Student: The target is pregnancy-associated plasma protein-A from Flavobacterium, possibly just one domain of it: MKKIFLSAAAFLMLFSCQNDATETAPEASATLRRGCASHEVLTAQMKADPSLVLRMNKIEAFTEKAMLSGRLVNGKVEIPVVVNVLYRTTAENISLAQIQSQIDVLNKDFNAANSDYNSVPAAFSGVKANVGITFVLQSVKRRSTTTTSWSTDDSMKKSALGIVPTTPTTVLNMWSCNMGGGILGYAQFPGGASSTDGVVMDSNAFGTTGTVTAPFNLGRTATHEVGHWMNLRHIWGDATCGSDYVSDTPTHNTSNYGVPAYPHYSTCTGTPVEMTMNYMDYTDDRGMYMFSNGQKSRMAAIFVSGGARASFGI

The starting design is a 64-residue minibinder: MKVKKLSKEEIKELIKYFKFMYEKYKKNPSYMSEDEFELILYLAKKYPEFKKLAEKVFEEKKKR

In silico complex, binder last:
Amino acid sequence: MKKIFLSAAAFLMLFSCQNDATETAPEASATLRRGCASHEVLTAQMKADPSLVLRMNKIEAFTEKAMLSGRLVNGKVEIPVVVNVLYRTTAENISLAQIQSQIDVLNKDFNAANSDYNSVPAAFSGVKANVGITFVLQSVKRRSTTTTSWSTDDSMKKSALGIVPTTPTTVLNMWSCNMGGGILGYAQFPGGASSTDGVVMDSNAFGTTGTVTAPFNLGRTATHEVGHWMNLRHIWGDATCGSDYVSDTPTHNTSNYGVPAYPHYSTCTGTPVEMTMNYMDYTDDRGMYMFSNGQKSRMAAIFVSGGARASFGI
Amino acid sequence: MKVKKLSKEEIKELIKYFKFMYEKYKKNPSYMSEDEFELILYLAKKYPEFKKLAEKVFEEKKKR
């Protein structure tokens, strides 16, 4: 009798686990993943103007040469920022305090002053970077709109419905607006048109206070998108075991979401431990807290004389 | 999305670039992303000069 009851209890427990598993997982996962559209926007830009591929290849060749020459900018890059707020609702009209909280995060993350910098695992402690780039809020521009949600078509950057960028060859333009489709933000890579240059952010992911929502409430969406604006690719190279053109990042087999348990192993050749805490992965804000030294060098190369953003006057 | 028409010079340079990337891809699949495959296919539909290159690239992709 005891053996029969133990078998029945185990059997019922297995059926309960199966039913419980189907109730909860899909909705939470679908609504809480990082949505960066930078790769998709770049693809669309290349289809619209395939000569962009040639311009970006020249930028890549220059970047490689600049990294080898040792002529990279060191510790003196200061970037003026203009924030362009498009709002339909009071909540979308994000406060100056919320905007400043985003600038504060950028200054911490790009200067190894983030509180989680020393949480970088030992395997990566030799390559965690102090990038040495500072950001200064220059001004905030605001425009009310009837637009309910914005897509990735750059319409927020046009005079018809949005705010045109302020001097984009010398200023980083950031847009705050209600993004559709679960998109937290996107950036334009170096080599694109100046009339659309900058970073676009969902207003609920802009900064660390006010209307921000977990798990994208530590300002790391902007850190990620500014990385693209400074020529960084996704750490998995937008391909299975792809290249991000950086030698000191491990090969990732795909994007990572949430906060993966450490160590998280790649399925790529050599099964390296993945750098899931790199700002250029898709982990949650609390799960990303480093750039690598190779990423630092790649970003710096765009600002030197002859670089794609040399006009920023470093 | 407005589509810019490529010049003859731009077409030649793009073919040169993608032939170079295809040779790298044959040795290491990390050299081409899904967006680069999509772009080559898109160009081959619009410009006949890309058709032979697209065929080679997608045959190699099938082996992977």
């Amino acid at each position: 009798m005891k053996k029969i009851f133990l078998s029945a209890a185990a059997f019922l427990m297995l059926f309960s686990c199966q039913n419980d598993a189907t109730e909860t997982a899909p909705e939470a996962s679908a609504t809480l993943r990082r949505g960066c559209a930078s790769h998709e926007v770049l693809t669309a830009q290349m289809k619209a103007d395939p000569s962009l591929v040639l311009r970006m290849n020249k930028i890549e060749a220059f970047t490689e040469k600049a990294m080898l020459s040792g002529r990279l900018v060191n510790g003196k890059v200061e970037i003026p920022v203009v924030v362009n707020v498009l709002y339909r609702t009071t909540a979308e009209n994000i406060s100056l305090a919320q905007i400043q909280s985003q600038i504060d995060v950028l200054n911490k993350d790009f200067n190894a002053a983030n509180s989680d910098y020393n949480s970088v695992p030992a395997a990566f402690s030799g390559v965690k970077a102090n990038v040495g780039i500072t950001f200064v809020l220059q001004s905030v521009k605001r425009r009310s709109t009837t637009t309910t949600s914005w897509s990735t078509d750059d319409s927020m950057k046009k005079s018809a419905l949005g705010i045109v960028p302020t001097t984009p060859t010398t200023v980083l333009n950031m847009w705050s607006c209600n993004m559709g489709g679960g998109i937290l933000g996107y950036a334009q890579f170096p080599g694109g048109a100046s009339s659309t240059d900058g970073v676009v952010m969902d207003s609920n992911a802009f900064g660390t206070t006010g209307t921000v929502t977990a798990p994208f409430n530590l300002g790391r969406t902007a850190t990620h998108e500014v990385g693209h604006w400074m020529n960084l690719r996704h750490i998995w190279g937008d391909a299975t075991c792809g290249s991000d053109y950086v030698s000191d990042t491990p090969t990732h087999n795909t994007s990572n979401y949430g906060v993966p348990a450490y160590p998280h192993y790649s399925t790529c050749t050599g099964t390296p431990v993945e750098m899931t805490m790199n700002y250029m992965d898709y982990t949650d804000d609390r799960g990303m807290y480093m750039f690598s030294n190779g990423q630092k060098s790649r970003m710096a190369a765009i600002f030197v004389s002859g670089g794609a953003r040399a006009s920023f006057g470093i | 999305m407005k589509v810019k028409k490529l010049s003859k010079e731009e077409i030649k340079e793009l073919i040169k670039y993608f032939k170079f990337m295809y040779e790298k891809y044959k040795k290491n699949p990390s050299y081409m992303s899904e967006d680069e495959f999509e772009l080559i296919l898109y160009l081959a539909k619009k410009y006949p000069e890309f058709k032979k290159l697209a065929e080679k690239v997608f045959e190699e992709k099938k082996k992977r």

How does it sit on the target?

Tutor: Every structure and outcome here is computed, not measured in an assay. The binder lies mainly against a helical stretch of the target from His39 to Asn57. Binder Leu6, Leu14 and Leu43 gather around target Pro50, while binder Lys4 and Glu38 form salt bridges with target Asp49 and Lys47, respectively. Each mutant is made from and compared with the template, the best design so far.

Student: Is the Glu34Pro mutant predicted to be the better binder?

Tutor: Yes, predicted far better, and it becomes the template. Glu34, at the start of binder helix 2, only grazes target Asp238; proline grazes both Asp238 and Ala239. Such light contacts explain little. Proline may steady the helix's first turn, and removing a negative charge near Asp238 may relieve repulsion.

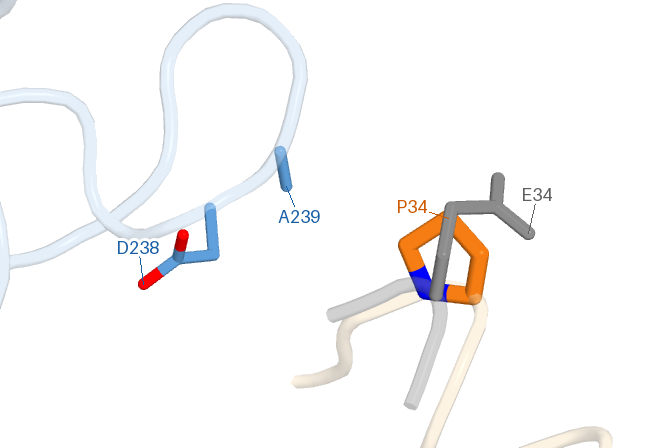
Glu34Pro beside target Asp238 and Ala239, with the old side chain gray, the new one orange and target residues blue. Here and below, any dashes link polar atoms that lie close in one sampled model; the discussion ignores those that don't recur across predictions.

Student: Does Leu43Ala sacrifice binding strength?

Tutor: Yes, much of the predicted strength is sacrificed. Leu43 in helix 2 rests on target Pro50, and with alanine the binder has no reliable placement. A lone methyl group is probably too short to cover the proline ring.

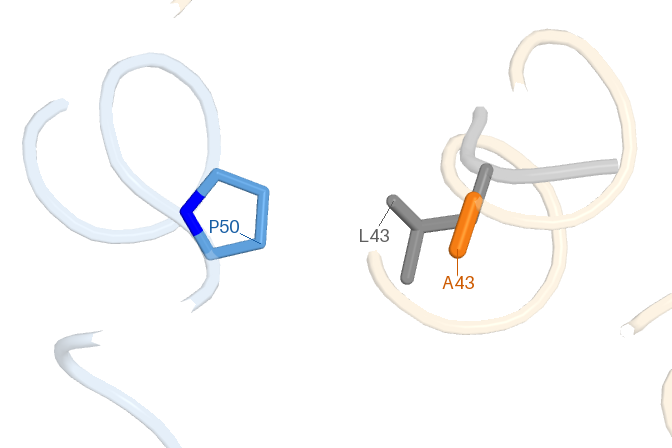
Leu43Ala with target Pro50.

Student: Explain how Leu39Trp changes binding.

Tutor: It sharply erodes predicted binding. Leu39 in helix 2 lies against target Met46 and Lys47, whereas the mutant cannot be placed with confidence. Tryptophan is hydrophobic too, but its double ring is probably too bulky here.

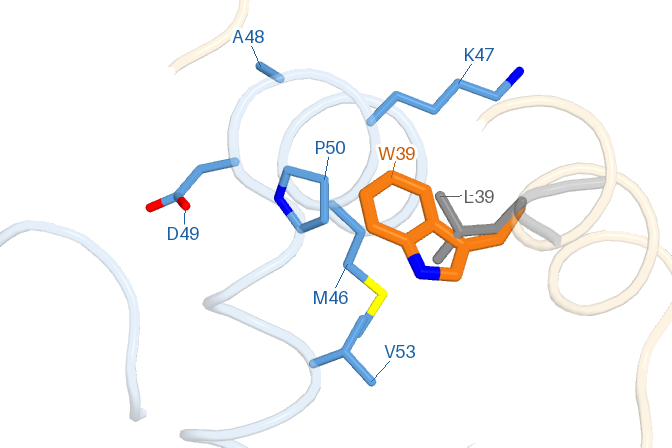
Leu39Trp laid onto the template's pose, with target residues including Met46, Lys47, Pro50 and Val53.

Student: True or false: Asp35Leu would cost the binder some of its binding.

Tutor: False; predicted binding is retained at about the same level, so the template stays. In the template, Asp35 in helix 2 touches target His39 and Thr43 and hydrogen-bonds to the histidine. Leucine touches both and adds target Met46, but cannot make the bond, and binder Leu39 loses target Lys47. The gains and losses may cancel.

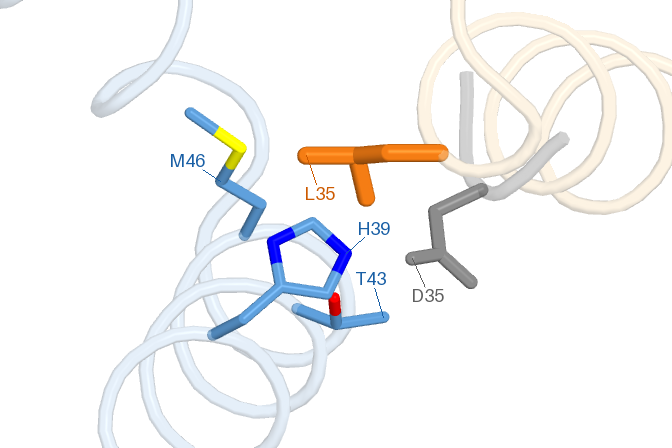
Asp35Leu with target His39, Thr43 and Met46.

Student: Does Phe18Ile make the association less stable?

Tutor: Yes, the modelled association becomes far less stable. Phe18 in helix 1 only brushes target Val53, yet the mutant has no dependable pose. That contact hardly explains the loss; perhaps the ring supports the packing of the binder's own helices.

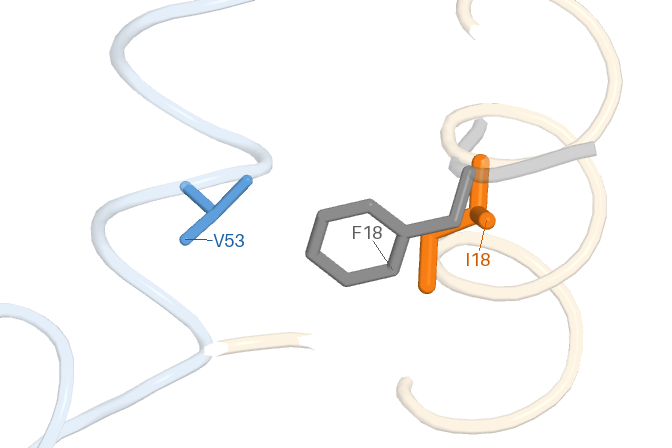
Phe18Ile with target Val53.

Student: What's the binding outcome of Leu14Tyr?

Tutor: A large predicted reduction. Leu14 in helix 1 nestles against target Pro50, Val53 and Leu54, and with tyrosine the binder's position becomes uncertain. A longer side chain with a polar tip likely fits this nonpolar patch poorly.

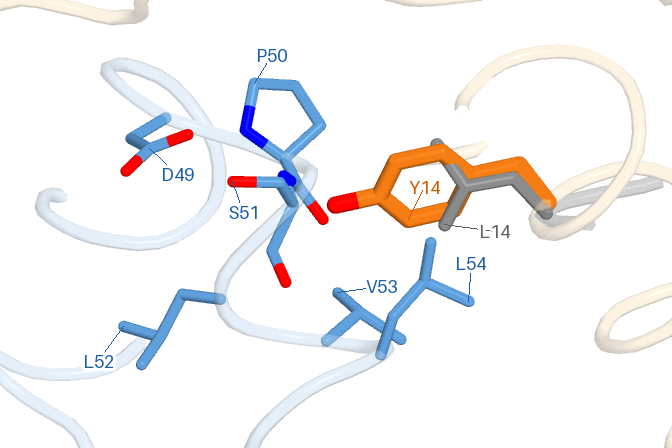
Leu14Tyr laid onto the template's pose, with target residues Asp49 through Leu54.

Student: Is the Tyr17Leu mutant predicted to be the better binder?

Tutor: No, predicted worse. Tyr17 in helix 1 spans target Val53 and Asn57, while leucine keeps only Asn57. Binder Phe18 picks up Val53, but binder Met1 and Ser30 lose target Gln45 and Gly242, respectively. An aromatic ring seems to cover this surface better.

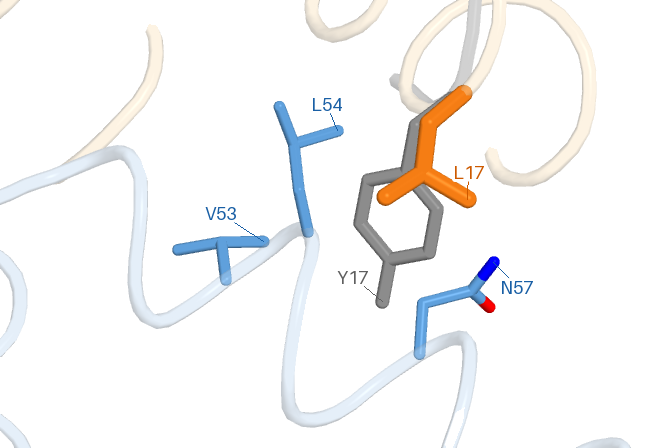
Tyr17Leu with target Val53, Leu54 and Asn57.

Student: Does Leu43Thr sacrifice binding strength?

Tutor: Yes, predicted strength falls steeply. Leucine's contact with target Pro50 disappears, threonine finds no lasting partner, and the binder shifts. Together with the alanine mutant, this suggests that position 43 needs leucine's nonpolar reach.

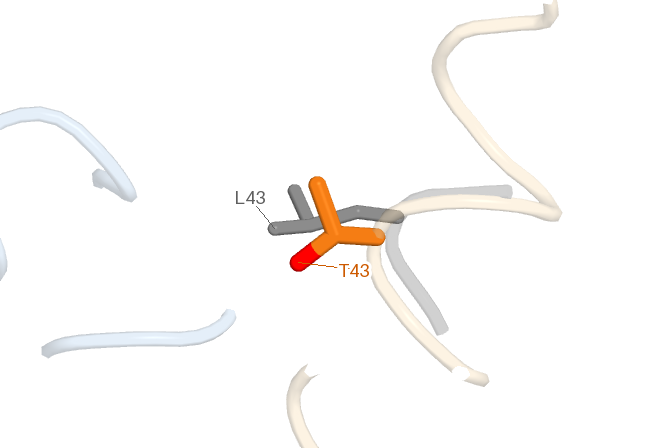
Leu43Thr with the template laid onto the mutant's pose and no target residue near enough to draw.

Student: Briefly, how does Leu6Arg change binding?

Tutor: It severely erodes computed binding. Leu6, in the loop before helix 1, leans on target Pro50, and arginine leaves no convincing bound arrangement. A long, charged side chain probably disrupts the leucine cluster around that proline.

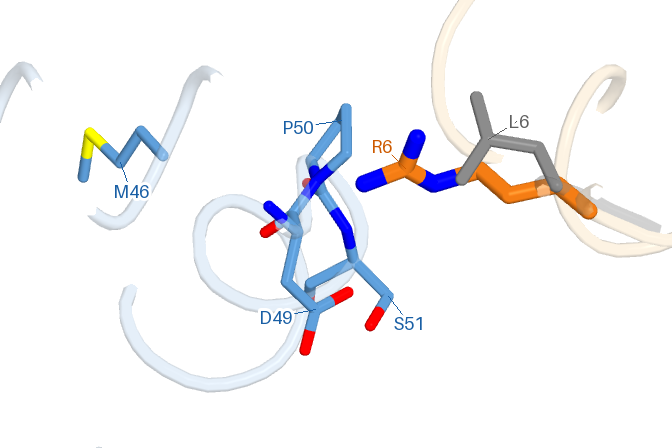
Leu6Arg laid onto the template's pose, with target Met46, Asp49, Pro50 and Ser51.

Student: True or false: Asp35Ser would cost the binder some of its binding.

Tutor: False; it gains a great deal of predicted binding, and the template now carries Glu34Pro/Asp35Ser. Serine hydrogen-bonds to target Thr43 in place of His39 and sits against Thr43 and Met46. Elsewhere, binder Val3, Tyr17 and Pro34 gain packing against target Ala48, Leu54 and Asp238, respectively, though binder Leu14 loses Val53 and Ser30 loses Gly242. Leucine at 35 also reaches Met46 without benefit, so serine's advantage may lie in being small and uncharged while still able to hydrogen-bond.

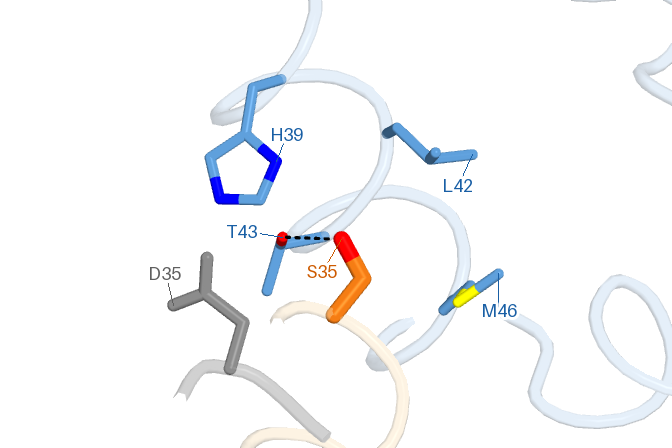
Asp35Ser with target His39, Leu42, Thr43 and Met46.

Student: Does Tyr31Gln make the association less stable?

Tutor: No, predicted stability is about the same, and the template keeps tyrosine. Neither side chain at this loop position holds a consistent contact with the target. Binder Ser35 gains a hydrogen bond to target His39, with no evident benefit.

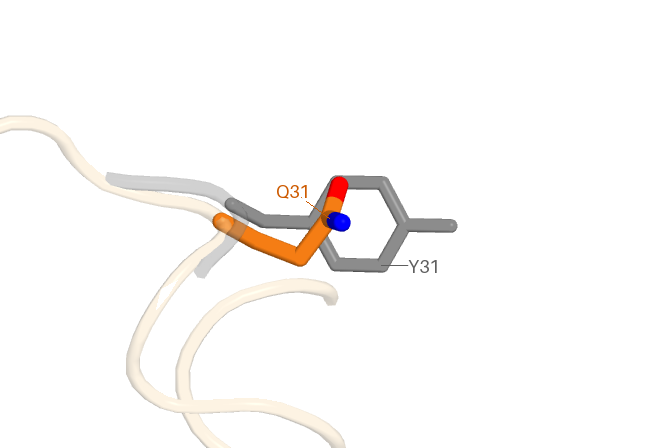
Tyr31Gln, with no target residue near enough to draw.

Student: What's the binding outcome of Leu39Glu?

Tutor: A large reduction in expected binding. In the current template, Leu39 lies on target Met46, Pro50 and Val53; with glutamate, no trustworthy pose emerges. Burying a charge among those nonpolar side chains is probably costly.

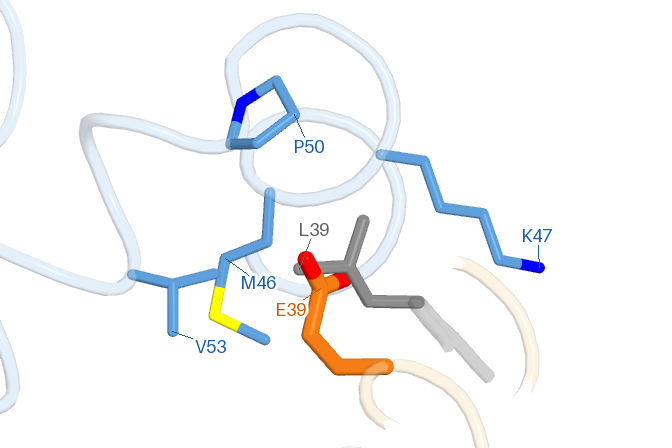
Leu39Glu with target Met46, Lys47, Pro50 and Val53.

Student: Is the Leu39Thr mutant predicted to be the better binder?

Tutor: No, predicted comparable, so leucine stays. Threonine keeps only target Met46, but binder Phe18 now meets target Val53 and binder Ser35 meets target Leu42, which may compensate. Position 39 seems to tolerate a smaller neutral residue, though not tryptophan's bulk or glutamate's charge.

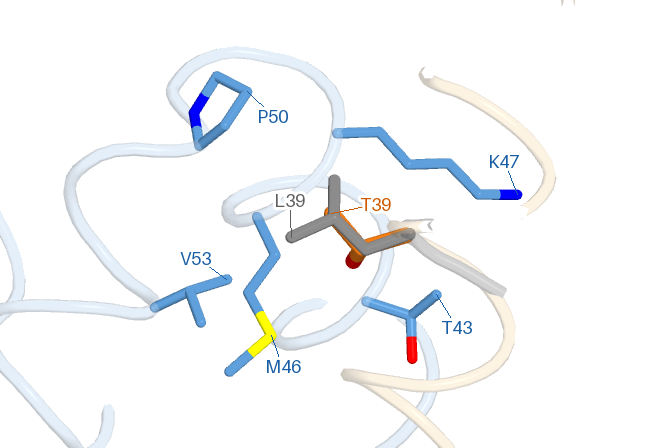
Leu39Thr with target Thr43, Met46, Lys47, Pro50 and Val53.

Student: Does Glu36Tyr sacrifice binding strength?

Tutor: Yes, a great deal of modelled strength is lost. Glu36 in helix 2 touches target Val53, whereas tyrosine lies on target Met46. Binder Leu14 regains Val53, but binder Ser35, Glu38 and Val3 lose target Met46, Thr43 and Ala48, respectively. The ring may crowd its neighbours away from the target helix.

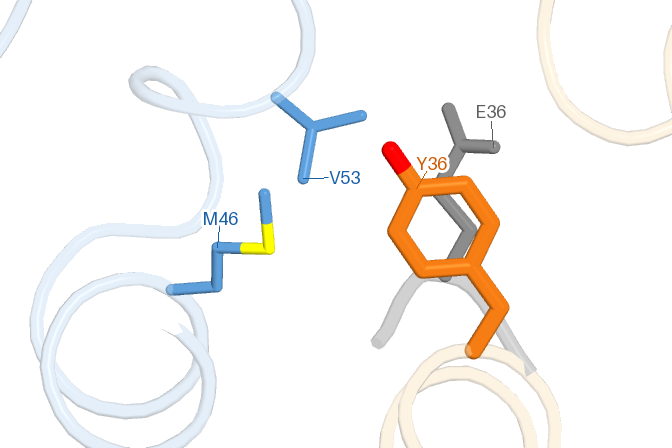
Glu36Tyr with target Met46 and Val53.

Student: Explain briefly how Ser33Thr changes binding.

Tutor: It leaves predicted binding about as is, and is not carried forward. Ser33, in the loop before helix 2, skims target Arg233 and Tyr245. Threonine settles against Tyr245, and binder Ser30 gains a backbone hydrogen bond to that residue. These contacts at the rim apparently add little.

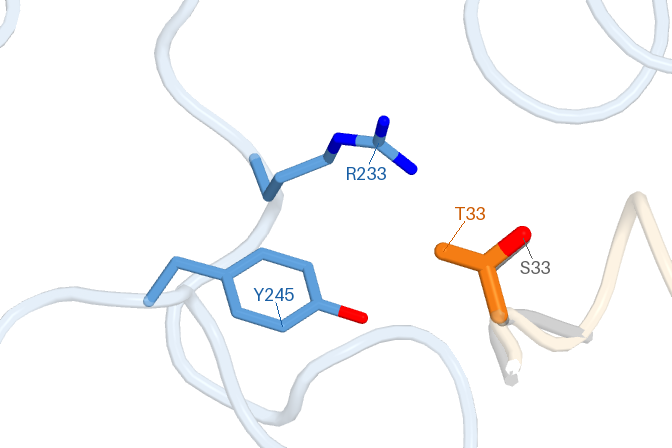
Ser33Thr with target Arg233 and Tyr245.

Student: True or false: Tyr17Phe would cost the binder some of its binding.

Tutor: False; computed binding is about the same, and the template is unchanged. Both rings cover target Val53, Leu54 and Asn57. Given the earlier loss with leucine, the ring seems to matter and the hydroxyl appears dispensable.

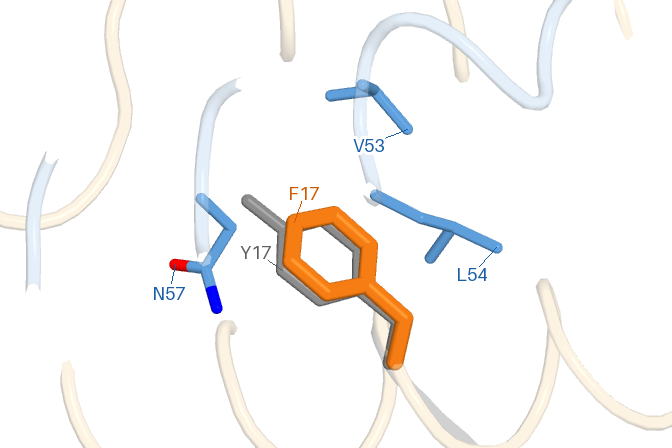
Tyr17Phe with target Val53, Leu54 and Asn57.

Student: Does Glu38Ser make the association less stable?

Tutor: No, modelled stability is much the same, and glutamate stays. Glu38 in helix 2 touches target Thr43 and forms a salt bridge with Lys47, while serine scarcely reaches either. The bridge may contribute little because water competes for both charges.

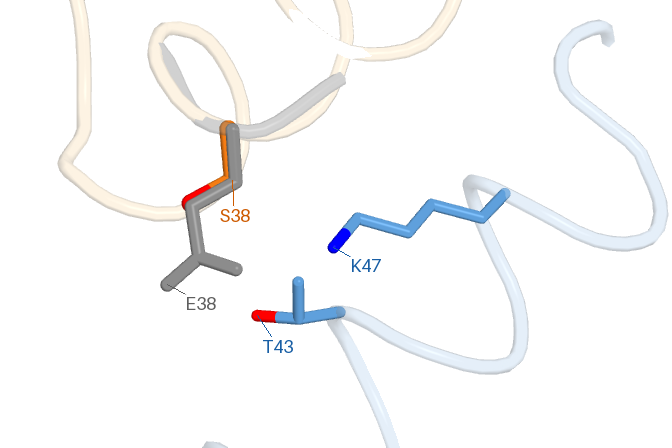
Glu38Ser with target Thr43 and Lys47.

Student: Which design comes out best overall?

Tutor: Glu34Pro/Asp35Ser, which is predicted to bind far better than the starting design: MKVKKLSKEEIKELIKYFKFMYEKYKKNPSYMSPSEFELILYLAKKYPEFKKLAEKVFEEKKKR

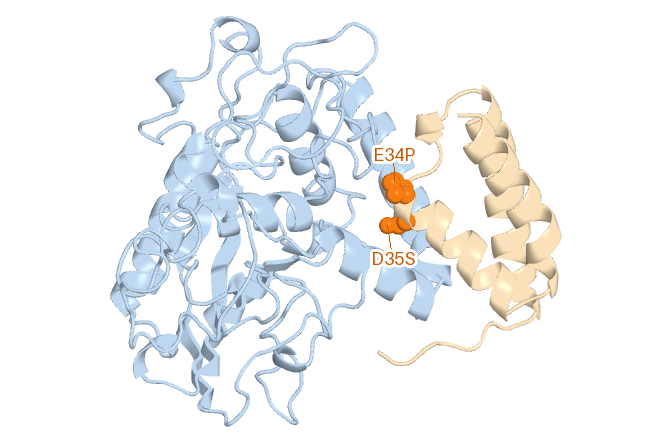
The whole final complex, with the target pale blue, the binder pale orange and the Glu34Pro/Asp35Ser side chains as orange spheres.

Student: So what does this target want from a binder?

Tutor: The predictions favor close nonpolar cover of target Met46, Pro50, Val53 and Leu54. On the binder, that means leucines at 6, 14 and 43, an aromatic ring at 17, phenylalanine at 18, and a modest neutral side chain such as leucine or threonine at 39. At the start of helix 2, they favor proline at 34 beside target Asp238, and serine at 35 hydrogen-bonding to target Thr43. Binder positions 31, 33 and 38 look more forgiving, though each rests on a single mutation. The predictions argue against charge at 6 or 39, large rings at 14, 36 or 39, shorter side chains at 43, and giving up the rings at 17 and 18.